Fitting a nanobody to the Moorella Coat F domain protein

The helical site on the Coat F domain protein from Moorella posed a mixed chemical problem. Leucine and methionine lay among arginine, glutamate and glutamine, so a binder had to cover greasy surface while leaving polar groups with a partner or access to water.

Target sequence: MDWRDKIRRVLELDQTELALWSEIAAGAPSEKLRAIIRAMMEREREEMRALQSILTSHGGWYPGPAGPSGYPPYSEKD

Starting nanobody (VHH): QVQLQESGGGLVQAGGSLRLSCTTSGFTFIDYVLSWFRQAPGEEREFVGAIRVSSGSTDYADSVKGRFTISRDNAKNTFYLQMNSLKTEDTAVYYCAAMAPKKKDTRNPELYLYWGQGTQVTVSS

This is the structural model for those sequences.
Amino acid sequence: MDWRDKIRRVLELDQTELALWSEIAAGAPSEKLRAIIRAMMEREREEMRALQSILTSHGGWYPGPAGPSGYPPYSEKD
Amino acid sequence: QVQLQESGGGLVQAGGSLRLSCTTSGFTFIDYVLSWFRQAPGEEREFVGAIRVSSGSTDYADSVKGRFTISRDNAKNTFYLQMNSLKTEDTAVYYCAAMAPKKKDTRNPELYLYWGQGTQVTVSS
Repeated sequence: MDWRDKIRRVLELDQTELALWSEIAAGAPSEKLRAIIRAMMEREREEMRALQSILTSHGGWYPGPAGPSGYPPYSEKD
Repeated sequence: QVQLQESGGGLVQAGGSLRLSCTTSGFTFIDYVLSWFRQAPGEEREFVGAIRVSSGSTDYADSVKGRFTISRDNAKNTFYLQMNSLKTEDTAVYYCAAMAPKKKDTRNPELYLYWGQGTQVTVSS
């Protein structure tokens, strides 16, 4: 598996994690705890945006509609 | 860098129609979810509808289903929200947003990484 496929896998896990943190924040017993959780979630979104930028720069974001598993069939430079 | 820009907002009378546009740039991948959200003063951001780019599959909030339609023009890197039969409760700032493809939670604004600046829609009686 290419390193870009591994970054895509990290992003999928990050999306699941972010969804769980959103649920945890909604059920938090205090505003202080909720604020801490939402600050953590914003840092997660920043990390996810950075990983997406890395994939965009190296032509490896998502497979195309009819593409094989793994990378899209397009070149990095487009 | 991924960027989203809304346009087409304005003042419209109840029962009228309006079409919002969201121009996307910096997307070099061919699959993602594009969504519209709206926010009235003092309220939380509310899901309006979404389109999955690869399949064209759409999802709409119950409050707008049958009145609003999302479409996309890939050649123009633009997606649209056609709003018909507008009501005063549709008054809000409308935002377009984008996220990586996911089967669930596409209605949760906290999972969207990229947001436009918003465009005001005001529906008068």

All structures and outcomes here came from computed predictions, with no affinities measured. Each variant was built on the current lead, initially the starting nanobody, and compared with it. Substitutions always refer to the binder, and numbering runs sequentially along each chain, without an antibody scheme.

1. K102L/L113E changed CDR3, where K102 rested against target Q15 and L113 against target R45, M48 and R49. Engineered into the current lead, the pair greatly loosened predicted binding and was dropped. No reliable pose emerged. Glutamate might seem a match for the arginines, but their hydrocarbon stems and the methionine plausibly suited leucine better, although K102L could also have contributed.

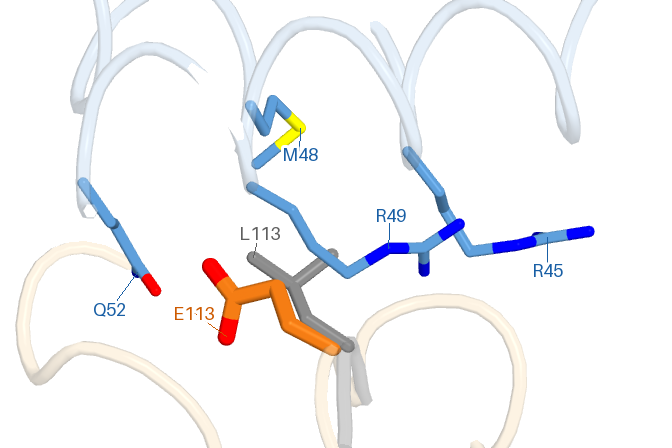
L113E overlaid on the earlier pose near target R45, M48, R49 and Q52, with the old side chain gray, the new one orange and target residues blue. In every panel, a dashed line is a polar contact in that particular model; the text goes by what most predictions agree on, which may be fewer bonds.

2. In A100S/Y114V, the original alanine had a backbone hydrogen bond to target Q15, and the tyrosine touched target R49 and hydrogen-bonded to target Q52. The predicted result was a loss of binding, so the lead stood. The variant could not be placed with confidence, but valine presumably lacked the reach and hydroxyl to replace tyrosine.

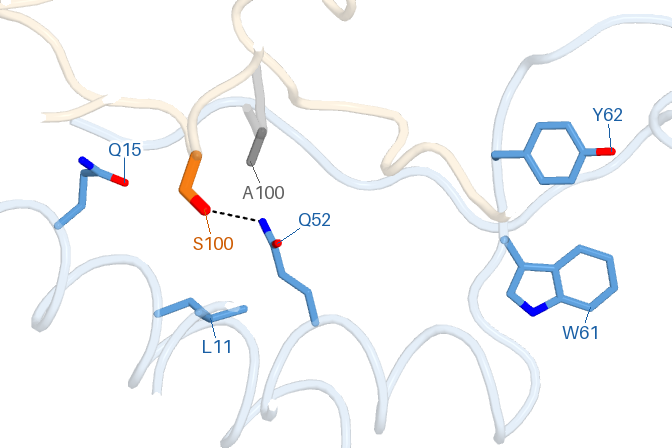
A100S with target L11, Q15, Q52, W61 and Y62.

3. L113N/Y114N replaced neighbors that together covered target R45, M48, R49 and Q52. The pair appeared highly detrimental to modelled binding and was set aside. Its binding geometry was uncertain, though short, polar asparagines were probably a poor cover for the nonpolar parts of this helix.

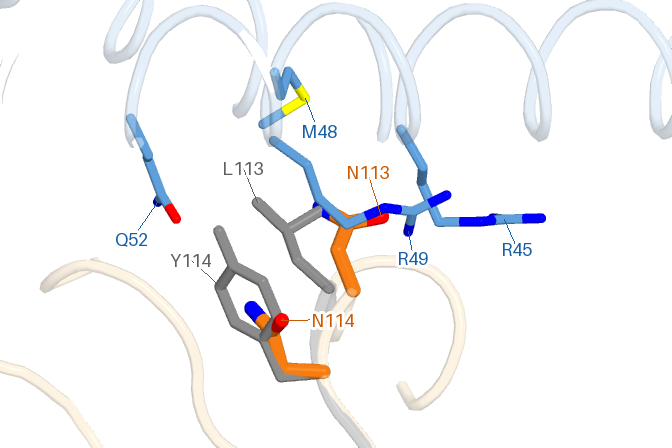
L113N/Y114N overlaid on the earlier pose beside target R45, M48, R49 and Q52.

4. A100F/K103T altered an alanine whose backbone bonded to target Q15 and a lysine with no persistent partner. With both installed, the nanobody was predicted to be a superior binder and became the current lead. F100 kept the backbone bond and lay against target L11, E12 and Q15, while T103 also met Q15. The binder shifted, bringing its F27 and Y32 onto target Q52 but losing the Y114 hydrogen bond. Extra surface buried by the ring may have helped, though neither substitution was tested alone.

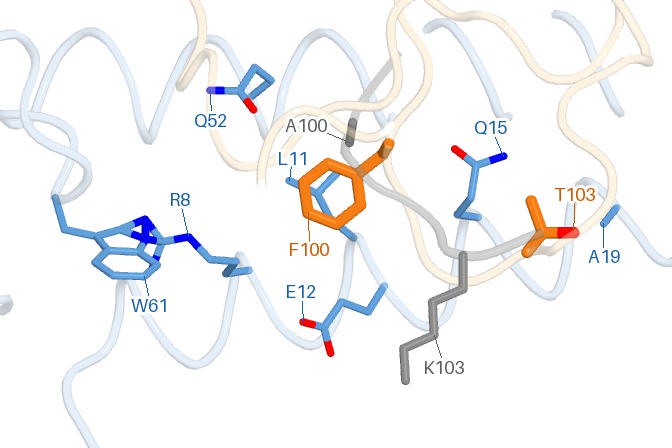
A100F/K103T among target residues including L11, E12, Q15 and A19.

5. D31A/F100L changed a CDR1 aspartate salt-bridged to target R8 and the ring on target L11, E12 and Q15. It made for a worse predicted binder and was not kept. A31 touched target W61, and L100 retained target L11 and Q15 but missed E12. The absent charge pair, the smaller side chain or both could explain the decline.

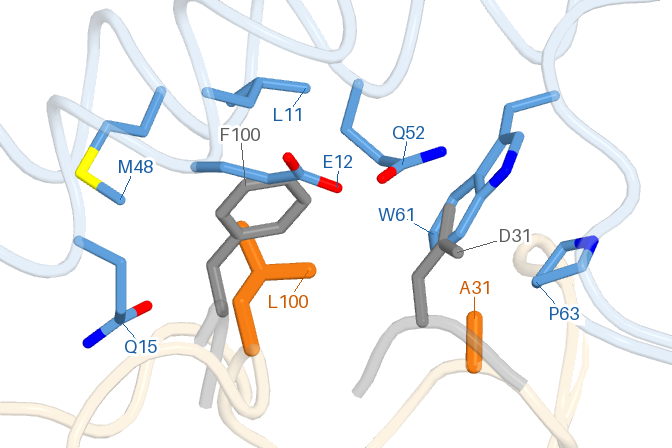
D31A/F100L with target residues including L11, E12, Q15 and W61.

6. F29W/N108W put tryptophan in place of F29, which had no stable contact in this lead, and N108, which hydrogen-bonded to target S22. These substitutions sharply weakened computed binding, leaving the lead unchanged. No dependable pose was available, so crowding by a bulky indole near the target serine remained only a possible cause.

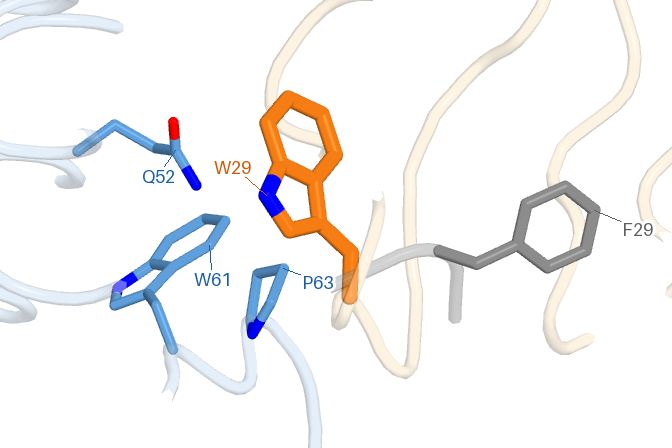
F29W with target Q52, W61 and P63.

7. F100G/E110A involved the ring on target L11, E12 and Q15, and a glutamate that hydrogen-bonded to target S22, paired with R38 and leaned on M41. Taking on both brought a predicted loss of binding, and neither was retained. G100 only grazed target Q15, while A110 kept just the backbone bond to target R45. Backbone contact apparently could not make up for the missing side chains.

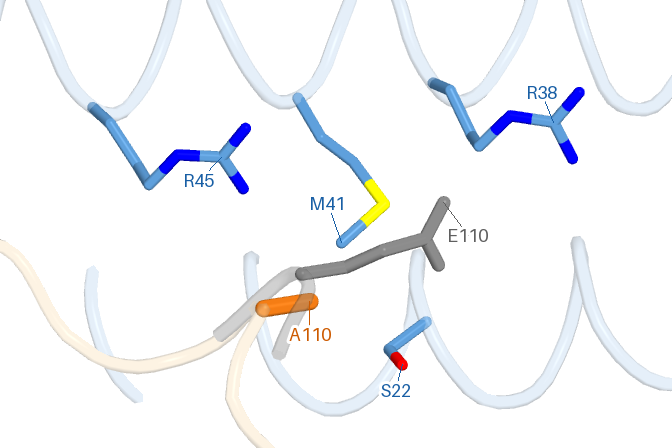
E110A with target S22, R38, M41 and R45.

8. F27D/K102F changed a CDR1 ring resting on target Q52 and a lysine that touched target E12 and bonded through its backbone to T16. The pair appeared beneficial to predicted binding and became the current lead. D27 hydrogen-bonded to target Q52, and F102 covered target L11, E12 and Q15. In the adjusted pose, binder F100 left target E12 and reached M48 and Q52. A polar partner for glutamine and broader aromatic packing were both plausible contributors.

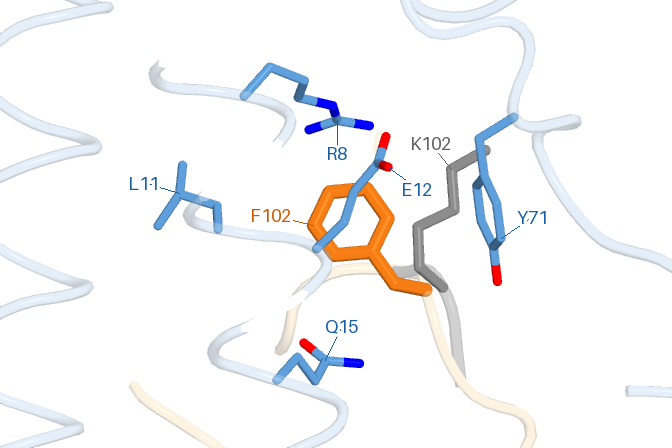
K102F, with the old binder overlaid on the new pose, near target R8, L11, E12, Q15 and Y71.

9. I30F/L113Y placed aromatics where I30 touched target loop residues Y62 and P63 and where L113 met target R45, M48 and R49. So equipped, the nanobody was expected to be a far inferior binder and was dropped. The prediction did not settle on a trustworthy pose. Either ring may have been too large for a space that suited a branched aliphatic chain.

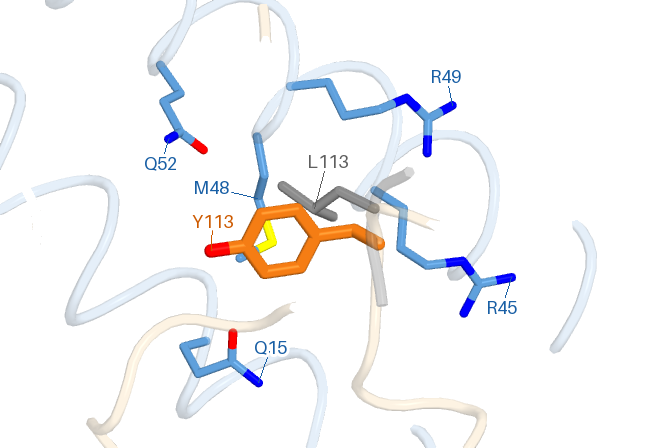
L113Y with target Q15, R45, M48, R49 and Q52.

10. In Y32F/K104R, the original tyrosine hydrogen-bonded to target Q52, while the lysine had no regular contact. The pair made for essentially unchanged predicted binding, so the lead stayed. F32 only brushed target Q52, and R104 reached target D78. Binder E110 traded its bond to target S22 for a salt bridge with R45. Small gains and losses may have cancelled.

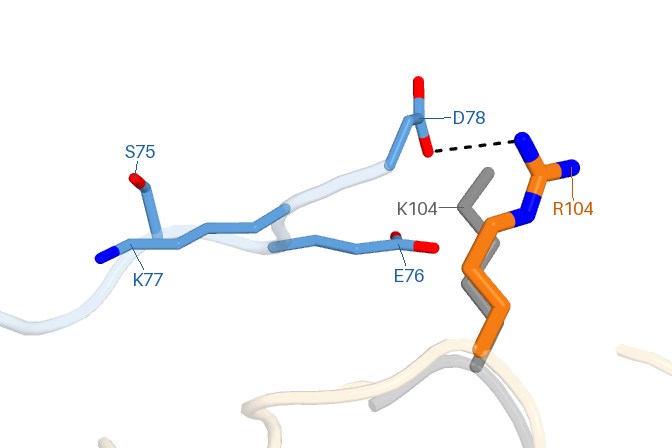
K104R with target S75, E76, K77 and D78.

11. S55D/N108S changed a CDR2 serine without a lasting target contact and the asparagine bonded to target S22. Built into the lead, it loosened modelled binding and was discarded. Neither new residue engaged the target consistently, and binder E110 also lost its bond to target S22. Serine was probably too short to sustain this polar network, though an effect of the added charge was not excluded.

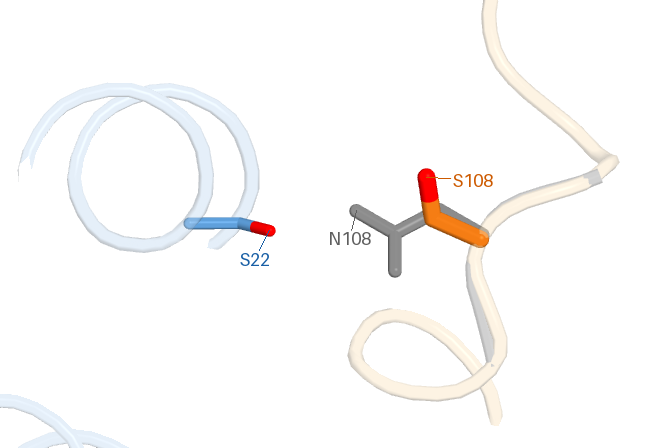
N108S with target S22.

12. K104T/L113Y altered a lysine with no steady partner and the leucine on target R45, M48 and R49. The computed result was a large loss of binding, and the lead held. T104 stayed unengaged, while Y113 kept the leucine's contacts and added a hydrogen bond to target Q52. However, the pose moved: binder F100 lost target L11 and M48, and binder D27 switched from target Q52 to T56. Tyrosine seemingly gained local contacts at the expense of packing elsewhere.

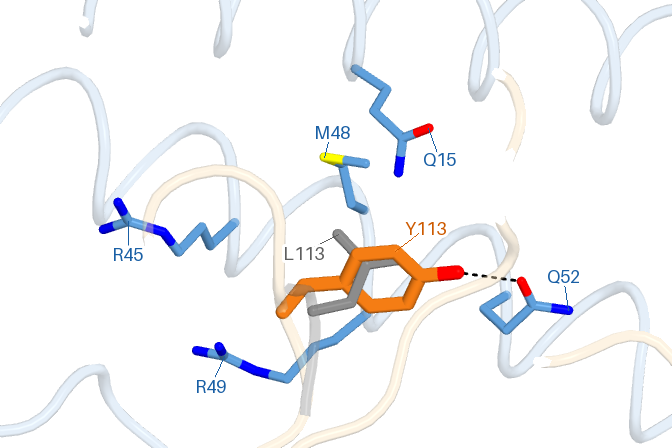
L113Y, with the old binder overlaid on the new pose, beside target Q15, R45, M48, R49 and Q52.

13. D31K/M99V replaced an aspartate that paired with target R8 and touched W61, plus a methionine that skimmed target Q15. It appeared strongly detrimental to predicted binding and was not carried forward. K31 made only glancing contact with target Y62, as did V99 with target Q15. Reversing the charge near the arginine was a likely cost, although valine might also have altered the shape of CDR3.

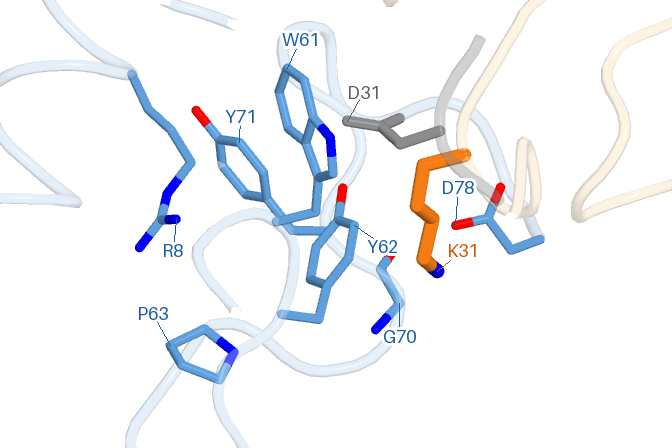
D31K with target residues including R8, W61, Y62 and P63.

14. E110M/L111S changed the glutamate contacting target S22, R38, M41 and R45, and the leucine lying on target L18 and A19. With these installed, the nanobody was a much poorer binder in the prediction, and the lead remained. No convincing pose was found. The pair presumably removed both polar bonding and hydrophobic cover from adjoining patches.

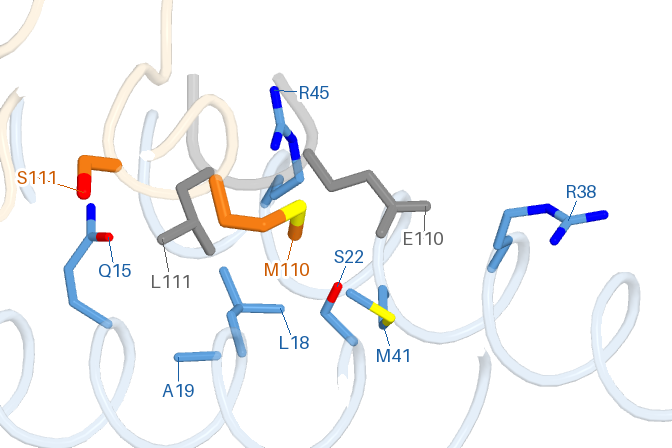
E110M/L111S with target residues including L18, A19, S22, R38 and M41.

15. S55F/F102K exchanged the unengaged CDR2 serine and the ring covering target L11, E12 and Q15. It made for a worse modelled binder and was dropped. F55 found no stable partner. K102 touched target E12 and Q15 but not L11, and binder F100 slipped off target M48 and Q52. This suggested that nonpolar packing at position 102 was worth more than a positive charge beside the target glutamate.

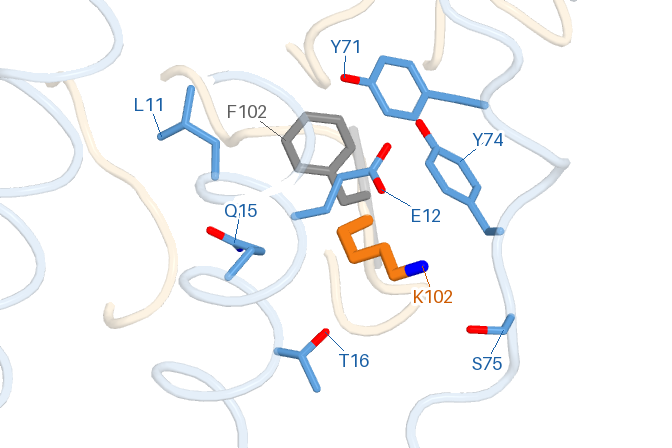
F102K with target residues including L11, E12, Q15 and T16.

16. P101G/T103L changed a proline at the fringe of target Q15 and a threonine that touched and hydrogen-bonded to it. Introduced together, they tightened predicted binding, and the variant became the current lead. G101 remained peripheral, L103 lay against target Q15, and binder F102 gained a backbone bond to that glutamine. Glycine may have let the loop adjust while leucine added cover, but their effects were not separated.

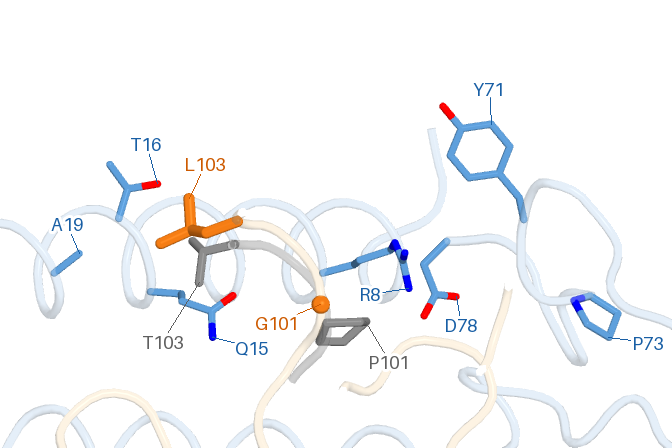
P101G/T103L with target residues including Q15, T16 and A19.

17. Y112R/L113V replaced a tyrosine in faint contact with target R45 and the leucine spanning target R45, M48 and R49. The expected result was a severe loss of binding, so neither was adopted. The pose was unresolved. Valine may have been too short for the patch, and the new arginine may have been repelled by those on the target.

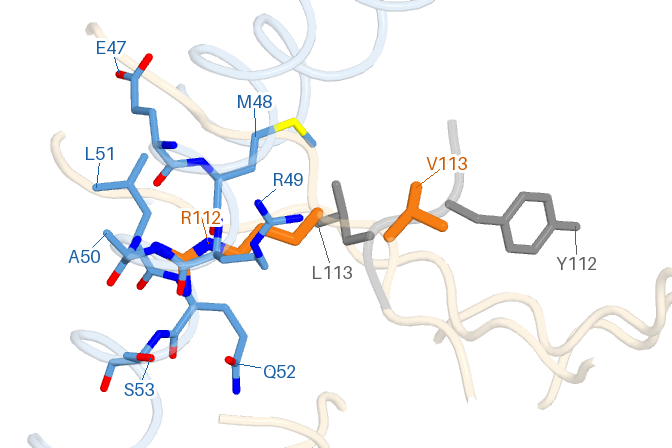
Y112R/L113V overlaid on the earlier pose near target residues including M48, R49 and Q52.

The best design overall was variant 16, which carried F27D/A100F/P101G/K102F/K103L relative to the start. It was predicted to bind far better than the starting nanobody, with a confidently modelled interface.

Final sequence: QVQLQESGGGLVQAGGSLRLSCTTSGDTFIDYVLSWFRQAPGEEREFVGAIRVSSGSTDYADSVKGRFTISRDNAKNTFYLQMNSLKTEDTAVYYCAAMFGFLKDTRNPELYLYWGQGTQVTVSS

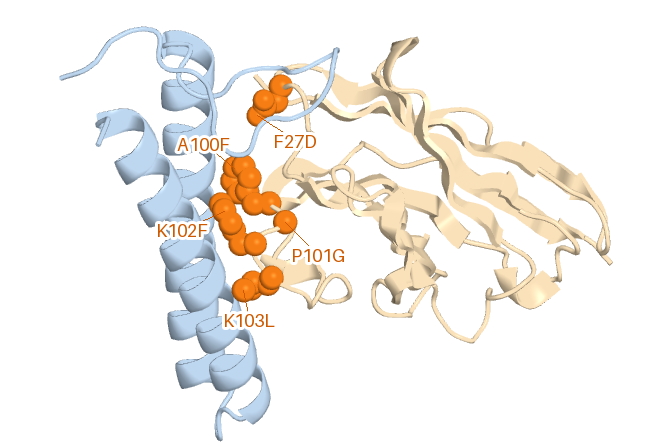
The whole final complex, with the target pale blue, the binder pale orange and side chains that differ from the start as orange spheres.

The predictions favored an interface carried mainly by CDR3. Phenylalanines at binder positions 100 and 102 shared target L11 and bonded through their backbones to target Q15, accompanied by glycine at 101 and leucine at 103. Binder L111 covered target L18 and A19, and binder L113 fitted against target R45, M48 and R49. Around this packing, the preferred designs supplied polar partners: binder D31 for target R8, binder N108 and E110 for target S22, and binder D27 and Y114 for target Q52.

Because substitutions came in pairs, these individual preferences remained inferences. The most consistent was for leucine at 113, since every variant with a charged, polar, aromatic or shorter residue there had far worse predicted binding. The predictions also argued against a positive charge at 31, giving up the rings at 100 and 102, and removing the hydrogen-bonding groups that faced target S22.